Designing a nanobody against a GIY-YIG domain protein from Neisseria dumasiana

The target is a GIY-YIG domain-containing protein from the bacterium Neisseria dumasiana; such domains are best known from enzymes that cut DNA. The binder is a nanobody, a single antibody domain that reaches its target mainly through three loops, CDR1, CDR2 and CDR3. Every structure here is a computed model, and every outcome is a predicted shift in binding that nobody has measured.

Target sequence: MLATEQLAAFALPAPEAGGSWSVYLIWCDNQSLYCGITNRPEARFAAHLAGKGARYTRIRKPLSMRLVYENLSRPHALSAEIRIKQLTAAQKRQLWQLLPDFQTA
Starting nanobody: QVQLVESGGGLVQPGGSLRLSCVDSRSDSVFEIRNWYRQAPGKERELVAALHGLGRANYADSVKGRFTISRDNAKNTVYLQMRDLKPEDTAVYYCNLFDLANPGSTPWGQGTQVTVSS

Co-folded model of the target and the binder:
Amino acid sequence: MLATEQLAAFALPAPEAGGSWSVYLIWCDNQSLYCGITNRPEARFAAHLAGKGARYTRIRKPLSMRLVYENLSRPHALSAEIRIKQLTAAQKRQLWQLLPDFQTA
Amino acid sequence: QVQLVESGGGLVQPGGSLRLSCVDSRSDSVFEIRNWYRQAPGKERELVAALHGLGRANYADSVKGRFTISRDNAKNTVYLQMRDLKPEDTAVYYCNLFDLANPGSTPWGQGTQVTVSS
């Protein structure tokens, strides 16, 4: 884990295709937003829906997912995940509103 | 400066087209989500379009199929191409960005007026 002061100074890398990793948000039944990374977004969301994704989403039912970034290297996805997890709830909701639906029905 | 400058608005007839431009003086586009909002008189500002990593876009339902957001990185310019304009598209259009490194740091600009009327 990076210290908060280090994260405040952390420069995010340039957006470029460097791999297969995505950064995602899941909207949960308590209106909270869970952040993670994956190289298989469809399978990862299915695992969350089935109660096999994370402890948090077993407790708070996942309702929908949106991708924040795609096609990143794993280090770039991890860097973005760290920064997103430090956003306030209001900032995460603001970010959510800018994202397209994943697997639109 | 972090100020975004909108241009390209004007008066147009229904069915017409306009292309809005937004020049970003900073040139840094790392993990930023570029977006367009609009605000009609007496209404709240609403999201129109957003462009995030690797060119993927999100649109309000009312403009899907008619509006296209794009970016020219060489010119540090974000565009909103509007086609098949309707009177309900009349509004002041604002560009903005979500900067993951500094969320909420970009002030709103003056906007550019789009008026669609016969």

Residues are numbered sequentially along each chain, not by an antibody scheme. In the starting model, all three loops share one patch of the target. The center is greasy: the nanobody's Ile33, Asn35, Leu47, Ala50, Asn58 and Phe98 all gather around the target's Leu98. In CDR3, Leu100 sits among the target's Leu12, Tyr69, Arg83, Ile84 and Leu87. In CDR1, Phe31 rests on Leu12, Pro13, Tyr69 and Leu72. The polar contacts lie mostly in CDR2, where Arg56 forms a salt bridge with the target's Glu70, and the side chains of His52 and Asn58 hydrogen-bond to the backbone of Val68 and Leu99.

Each step below tests substitutions on the parent sequence, meaning the best design so far.

1. The first step pairs p.Val30Ile in CDR1 with p.Phe98His in CDR3. Val30 leans on the target's Pro15, while Phe98 lies across Gln94, Leu95 and Leu98. The pair scores far below the parent sequence in predicted binding, so the start remains the parent. The model finds no placement it trusts for the variant, so no new contacts can be read. One plausible reason is that histidine, more polar than phenylalanine, suits the greasy surface of Leu95 and Leu98 poorly, though the step doesn't separate the two changes.

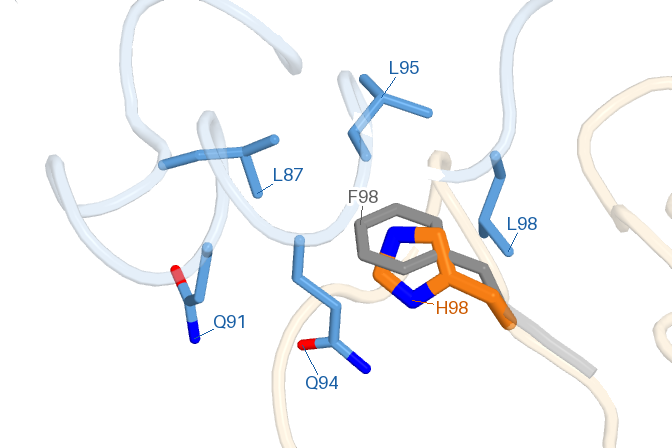
Close-up of p.Phe98His laid onto the earlier pose, with the old side chain in gray, the new one in orange and the target's Leu87, Gln91, Gln94, Leu95 and Leu98 in blue. Throughout, dashed lines are the polar contacts of just the one model drawn; only those that persist from model to model count as bonds in the text.

2. Next come p.Leu47Ile in the framework and p.Leu100Met in CDR3. Leu47 touches the target's Leu98. Leu100 fills the pocket formed by Leu12, Tyr69, Arg83, Ile84 and Leu87, and its backbone hydrogen-bonds to Arg83. Predicted binding scores below the parent sequence, which stays unchanged. Again the variant has no reliable pose. Both new residues are nonpolar like the old ones, so the contacts offer no clear explanation.

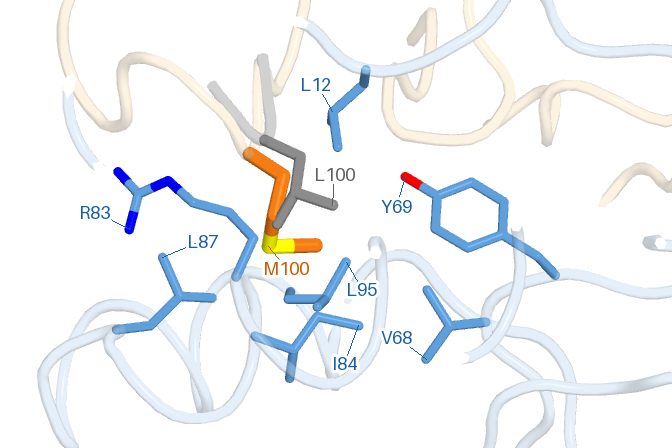
Close-up of p.Leu100Met laid onto the earlier pose, with the target's Leu12, Val68, Tyr69, Arg83, Ile84, Leu87 and Leu95.

3. This step joins p.Gly53Phe in CDR2 to p.Pro103Glu in CDR3. Gly53 has no lasting contact with the target, whereas Pro103 rests on the target's Leu87 and Gln91. The double variant scores far below the parent sequence by prediction and is dropped. Its position on the target is too uncertain to describe. Swapping a nonpolar proline for a charged glutamate beside Leu87 may be part of the cost, but the bulky phenylalanine could matter just as much.

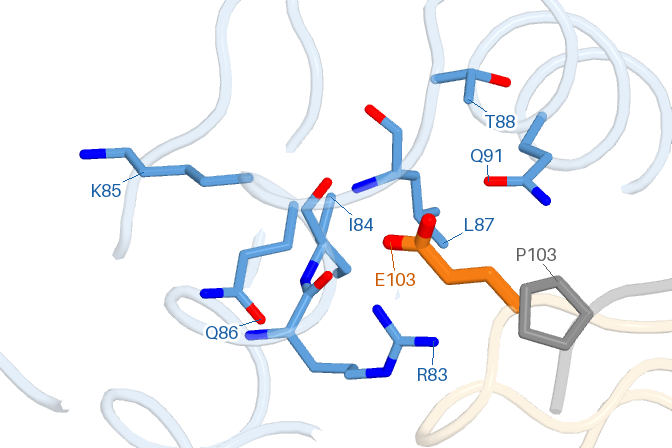
Close-up of p.Pro103Glu laid onto the earlier pose, with the target's Arg83, Ile84, Lys85, Gln86, Leu87, Thr88 and Gln91.

4. Two neighbors in CDR2 change together: p.Gly53Asn and p.Leu54Ala. Gly53 still makes no steady contact, and Leu54 lies against the target's Glu70 and Asn71. In predicted binding, the pair scores far above the parent sequence, and both substitutions are carried forward. Asn53 now meets Leu12 and Tyr69, and its side chain hydrogen-bonds to the backbone of Glu70. Ala54 keeps its contact with Glu70 alone, while the binder's Phe31 trades Pro13 for Ala80. The new polar side chain at 53 probably helps by supplying that hydrogen bond, though the share due to Ala54 is unknown.

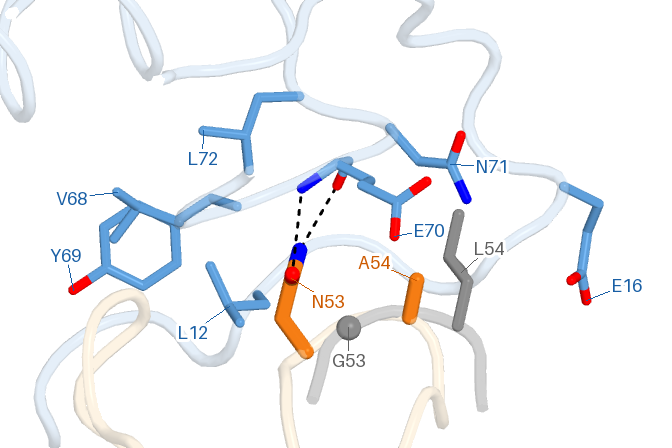
Close-up of p.Gly53Asn and p.Leu54Ala, with the target's Leu12, Glu16, Val68, Tyr69, Glu70, Asn71 and Leu72.

5. On this new parent, p.Val30Glu is tried with p.Ala101Thr. Val30 now only grazes the target's Leu12 and Tyr69, and Ala101, in CDR3, offers a backbone hydrogen bond to Arg83. The result scores below the parent sequence in the prediction, and neither change is kept. Glu30 brushes Tyr69 and His76 instead, and Thr101 has just a faint contact with Arg83. The lost hydrogen bond at 101 is a possible reason, but the charge placed at 30 could also contribute.

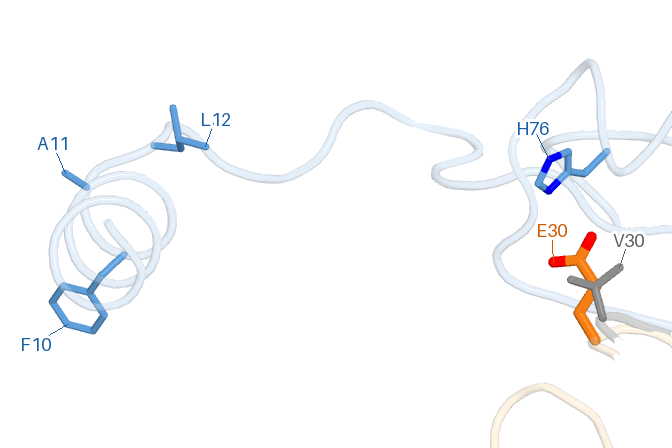
Close-up of p.Val30Glu, with the target's Phe10, Ala11, Leu12 and His76.

6. Here p.Ser29Arg in CDR1 accompanies p.Asn53Asp in CDR2. Ser29 has no firm contact, while Asn53 touches the target's Leu12 and Tyr69 and hydrogen-bonds to the backbone of Glu70. Predicted binding scores far below the parent sequence, which is retained. Arg29 finds no partner either, and Asp53 merely skims Tyr69. The whole pose moves: Phe31 loses its backbone hydrogen bond to Tyr69, Asn58 leaves Leu98, and Leu100 leaves Ala80. Losing the hydrogen bond at 53 is a likely factor, perhaps because a negative aspartate is unwelcome near the negative Glu70.

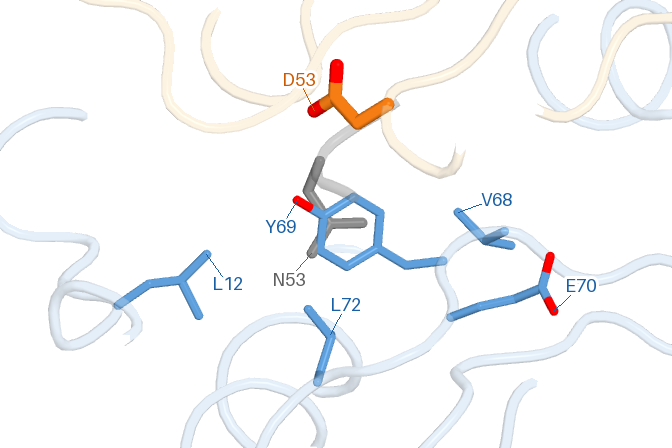
Close-up of p.Asn53Asp, with the target's Leu12, Val68, Tyr69, Glu70 and Leu72.

7. The substitutions are p.Asp28Asn in CDR1 and p.Phe98Met in CDR3. Asp28 stands clear of the target; Phe98 covers Gln94, Leu95 and Leu98. Once more the variant scores far below the parent sequence by prediction, and the parent stands. Asn28 makes no contact, and Met98 holds Leu95 and Leu98 but gives up Gln94. Nearby, Leu100 loses Ala80 and both its packing and its backbone hydrogen bond with Arg83. Methionine is nonpolar but lacks an aromatic ring, so the flat face of phenylalanine may be what this spot needs.

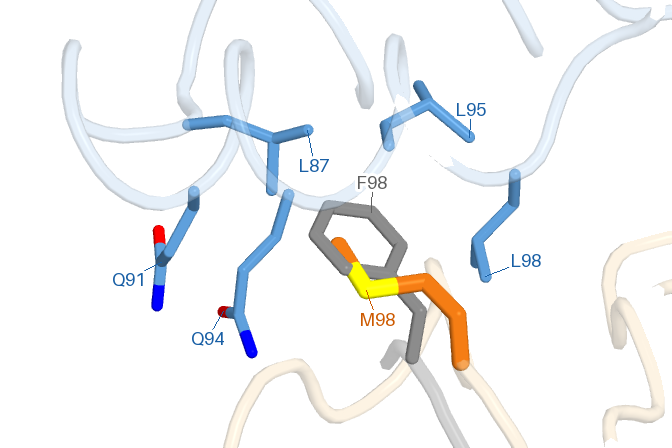
Close-up of p.Phe98Met, with the target's Leu87, Gln91, Gln94, Leu95 and Leu98.

8. p.Asn53Asp returns, this time with p.Leu100Glu. Asn53 has the contacts described above, and Leu100 nestles against the target's Tyr69, Ala80, Arg83 and Ile84, with a backbone hydrogen bond to Arg83. The pair scores far below the parent sequence in predicted binding and goes no further. No dependable pose emerges. Glutamate could in principle pair with Arg83, but its charge probably sits badly among the nonpolar neighbors; the aspartate clouds the comparison.

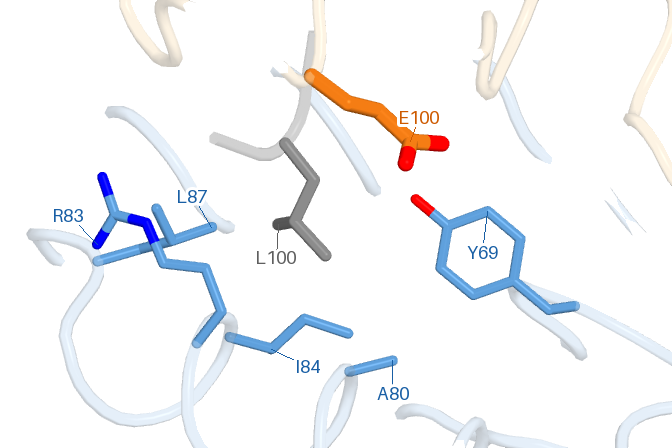
Close-up of p.Leu100Glu laid onto the earlier pose, with the target's Tyr69, Ala80, Arg83, Ile84 and Leu87.

9. Now p.Val30His is combined with p.Asn53Leu. Val30 has its light touch on Leu12 and Tyr69, and Asn53 its hydrogen bond to Glu70's backbone alongside contacts with Leu12 and Tyr69. The prediction puts this variant far below the parent sequence, so nothing changes. His30 only just reaches Leu12, and Leu53 keeps Tyr69 alone. The pose shifts, costing Phe31's backbone hydrogen bond to Tyr69, Ala54's contact with Glu70 and Leu100's with Ala80. A leucine side chain cannot hydrogen-bond, which likely explains part of the drop.

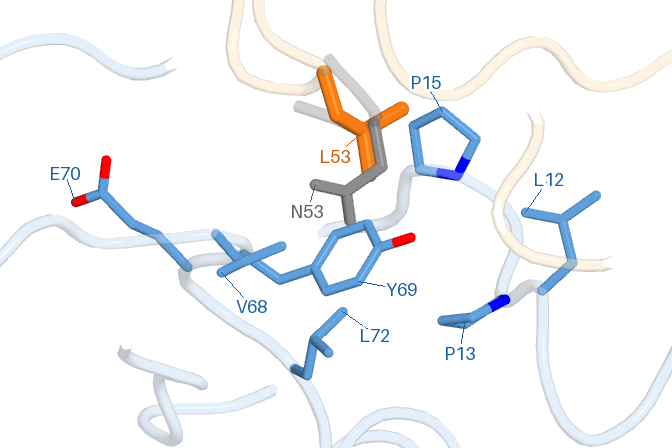
Close-up of p.Asn53Leu, with the target's Leu12, Pro13, Pro15, Val68, Tyr69, Glu70 and Leu72.

10. This step brings p.His52Leu in CDR2 and a second look at p.Ala101Thr in CDR3. In the current parent, the His52 side chain hydrogen-bonds to the backbone of the target's Leu98 and touches Leu99 and Pro100; Ala101 has its backbone hydrogen bond to Arg83. Together they score above the parent sequence in predicted binding, and both are carried forward. Leu52 rests on Pro100 alone, and Thr101 now packs against Arg83. Arg56 gains side-chain hydrogen bonds to the backbone of Leu67 and Val68, while Leu100 loses its backbone bond to Arg83. The new bonds from Arg56 may outweigh those lost, but the gain cannot be assigned to either substitution.

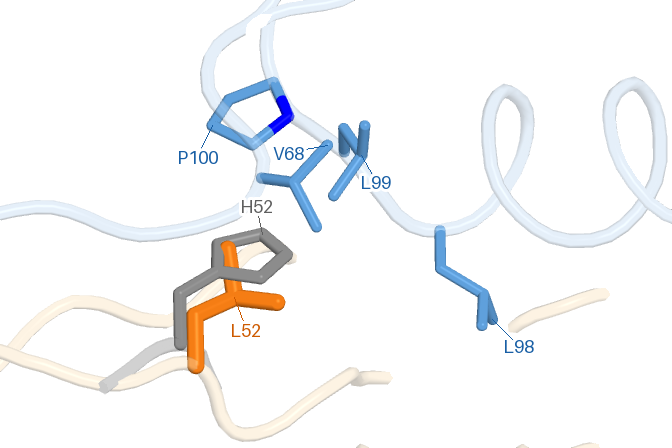
Close-up of p.His52Leu, with the target's Val68, Leu98, Leu99 and Pro100.

11. p.Asp28Pro joins p.Thr101Asp. Asp28 remains out of reach of the target, and Thr101 lies against Arg83. Predicted binding scores level with the parent sequence, which therefore stays. Pro28 touches nothing, but Asp101 keeps the contact with Arg83 and adds a salt bridge to it. Opposite charges make that bond reasonable; why it brings no predicted gain, the contacts don't say.

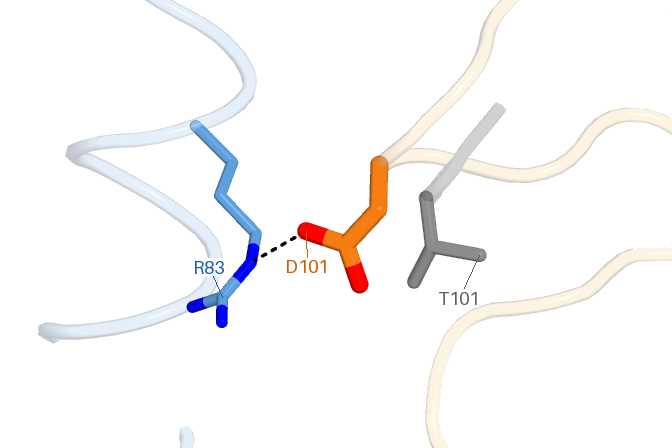
Close-up of p.Thr101Asp, with the target's Arg83.

12. Next are p.Asp28Ile and p.Asn53Lys. Asp28 is idle, while Asn53 touches Tyr69 and hydrogen-bonds to the backbone of Glu70. This version scores below the parent sequence by prediction and is set aside. Neither Ile28 nor Lys53 settles against the target. Leu52 picks up Leu99, but Val30 loses Leu12, and Arg56 loses its hydrogen bonds to Leu67 and Val68. Lysine's positive charge might have been expected to suit Glu70, so losing asparagine's own hydrogen bond seems the likelier problem.

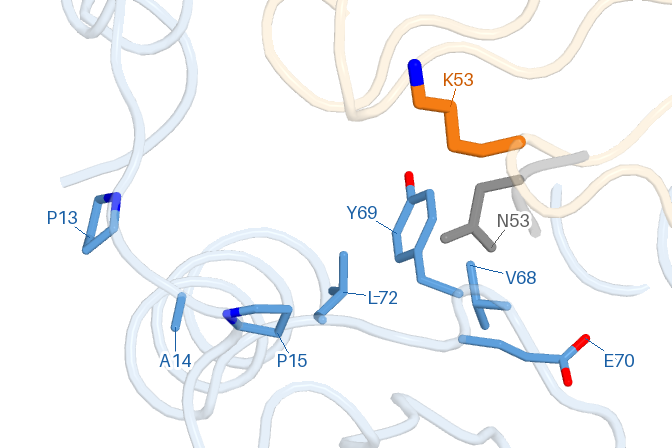
Close-up of p.Asn53Lys, with the target's Pro13, Ala14, Pro15, Val68, Tyr69, Glu70 and Leu72.

13. p.Ala54Leu restores the starting residue at 54, and p.Leu100Tyr comes with it. Ala54 now touches both Glu70 and Asn71; Leu100 contacts Tyr69, Arg83, Ile84 and Leu87. The outcome scores below the parent sequence in predicted binding, and the parent holds. Leu54 keeps only Asn71, Tyr100 meets the same four residues as before, and Thr101 loses Arg83. The larger side chain at 54 may fit less well, although tyrosine's polar hydroxyl at 100 could also carry a cost.

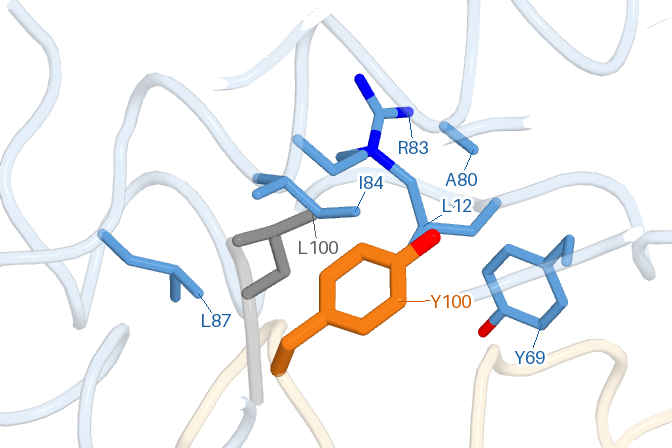
Close-up of p.Leu100Tyr, with the target's Leu12, Tyr69, Ala80, Arg83, Ile84 and Leu87.

14. In CDR3, p.Phe98Leu is paired with p.Gly104Arg. Phe98 spans Gln94, Leu95 and Leu98, and Gly104 has no steady partner. The pair scores below the parent sequence in the prediction, so it is not adopted. Leu98 of the binder retains the target's Leu95 and Leu98 but not Gln94, and Arg104 only glances off Gln91. Val30 loses Leu12, and Leu100 loses Arg83 and Leu87. Leucine is greasy but not aromatic, which again may leave this surface less well covered.

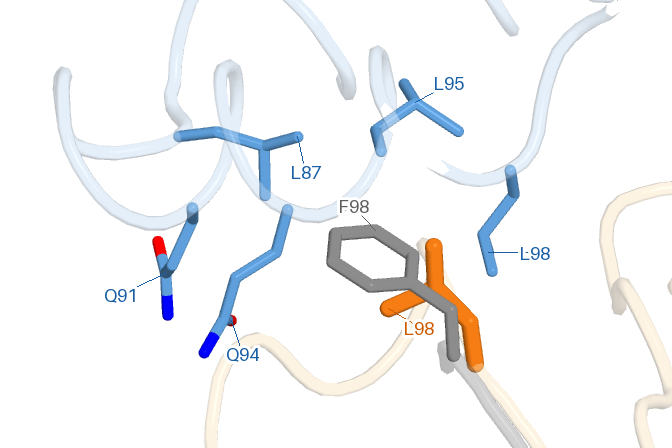
Close-up of p.Phe98Leu, with the target's Leu87, Gln91, Gln94, Leu95 and Leu98.

15. The pair here is p.Asp28Glu and p.Ala54Thr. Asp28 is free of the target, and Ala54 touches Glu70 and Asn71. Predicted binding scores below the parent sequence, which is kept. Glu28 is equally free, and Thr54 holds Glu70 but not Asn71. Ile33 gains Tyr69, yet Val30 loses Leu12, and Arg56 loses its hydrogen bonds to Leu67 and Val68. Threonine is bulkier and more polar than alanine, which may disturb this tight stretch of CDR2.

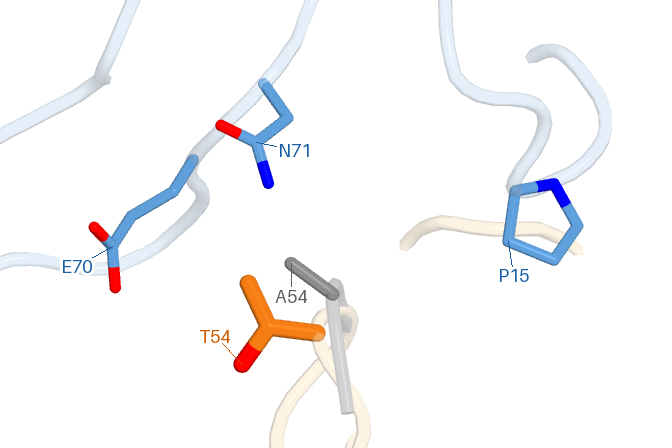
Close-up of p.Ala54Thr, with the target's Pro15, Glu70 and Asn71.

16. Last, p.Asp28Tyr is tested with p.Leu47Asp. Asp28 makes no contact, and Leu47 supports the target's Leu98 from the framework. The variant scores far below the parent sequence by prediction and is rejected. The model cannot place it with confidence. A charged aspartate facing a nonpolar leucine is a likely cause, though Tyr28 may play a part.

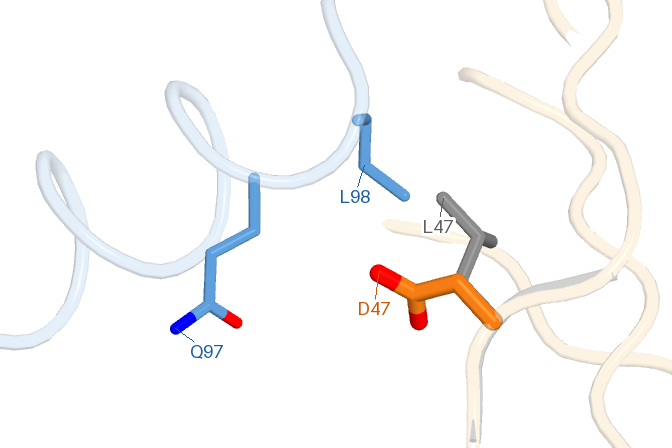
Close-up of p.Leu47Asp laid onto the earlier pose, with the target's Gln97 and Leu98.

The best design is therefore the one from step 10, carrying p.His52Leu, p.Gly53Asn, p.Leu54Ala and p.Ala101Thr. It scores far above the starting nanobody in predicted binding, and its modelled interface is confident.

Final nanobody: QVQLVESGGGLVQPGGSLRLSCVDSRSDSVFEIRNWYRQAPGKERELVAALLNAGRANYADSVKGRFTISRDNAKNTVYLQMRDLKPEDTAVYYCNLFDLTNPGSTPWGQGTQVTVSS

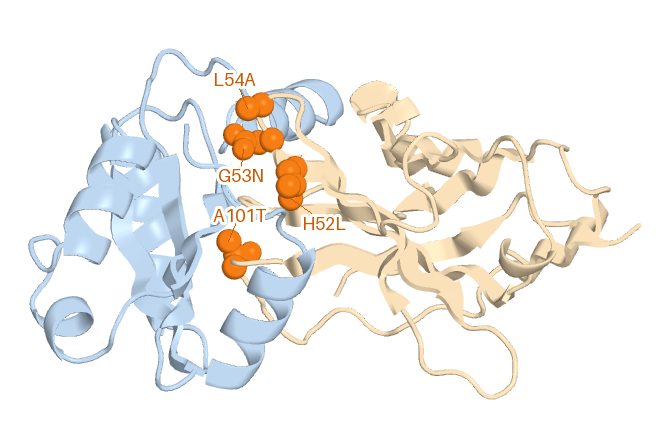
The whole final complex, with the target in pale blue, the binder in pale orange and the side chains that differ from the start as orange spheres.

What this target wants from a binder, as far as the predictions favor anything, is a greasy core with well-placed polar contacts at its edge. The core is the target's Leu98, with Leu95 and Gln94 beside it. Position 98 favors phenylalanine: histidine, methionine and leucine all came with lower scores, each alongside another change. Position 47 favors leucine, with aspartate a poor prospect and isoleucine doubtful. Position 100 also favors leucine, in the pocket around Tyr69, Ile84 and Leu87; methionine, glutamate and tyrosine all appeared in weaker pairs.

At the edge, position 53 favors asparagine, whose side chain reaches the backbone of Glu70. Aspartate, leucine and lysine each lost that bond. Position 54 seems to prefer a small alanine over leucine or threonine, and Arg56 is worth preserving for its salt bridge with Glu70 and its bonds to the backbone of Leu67 and Val68. Leucine at 52 and threonine at 101 look good together, but their separate worth is unknown; aspartate at 101 looks equally acceptable. Position 28 never touches the target, so it offers little to build on. Above all, the predictions advise against putting charge into the greasy core, and against trading away asparagine's hydrogen bond at 53.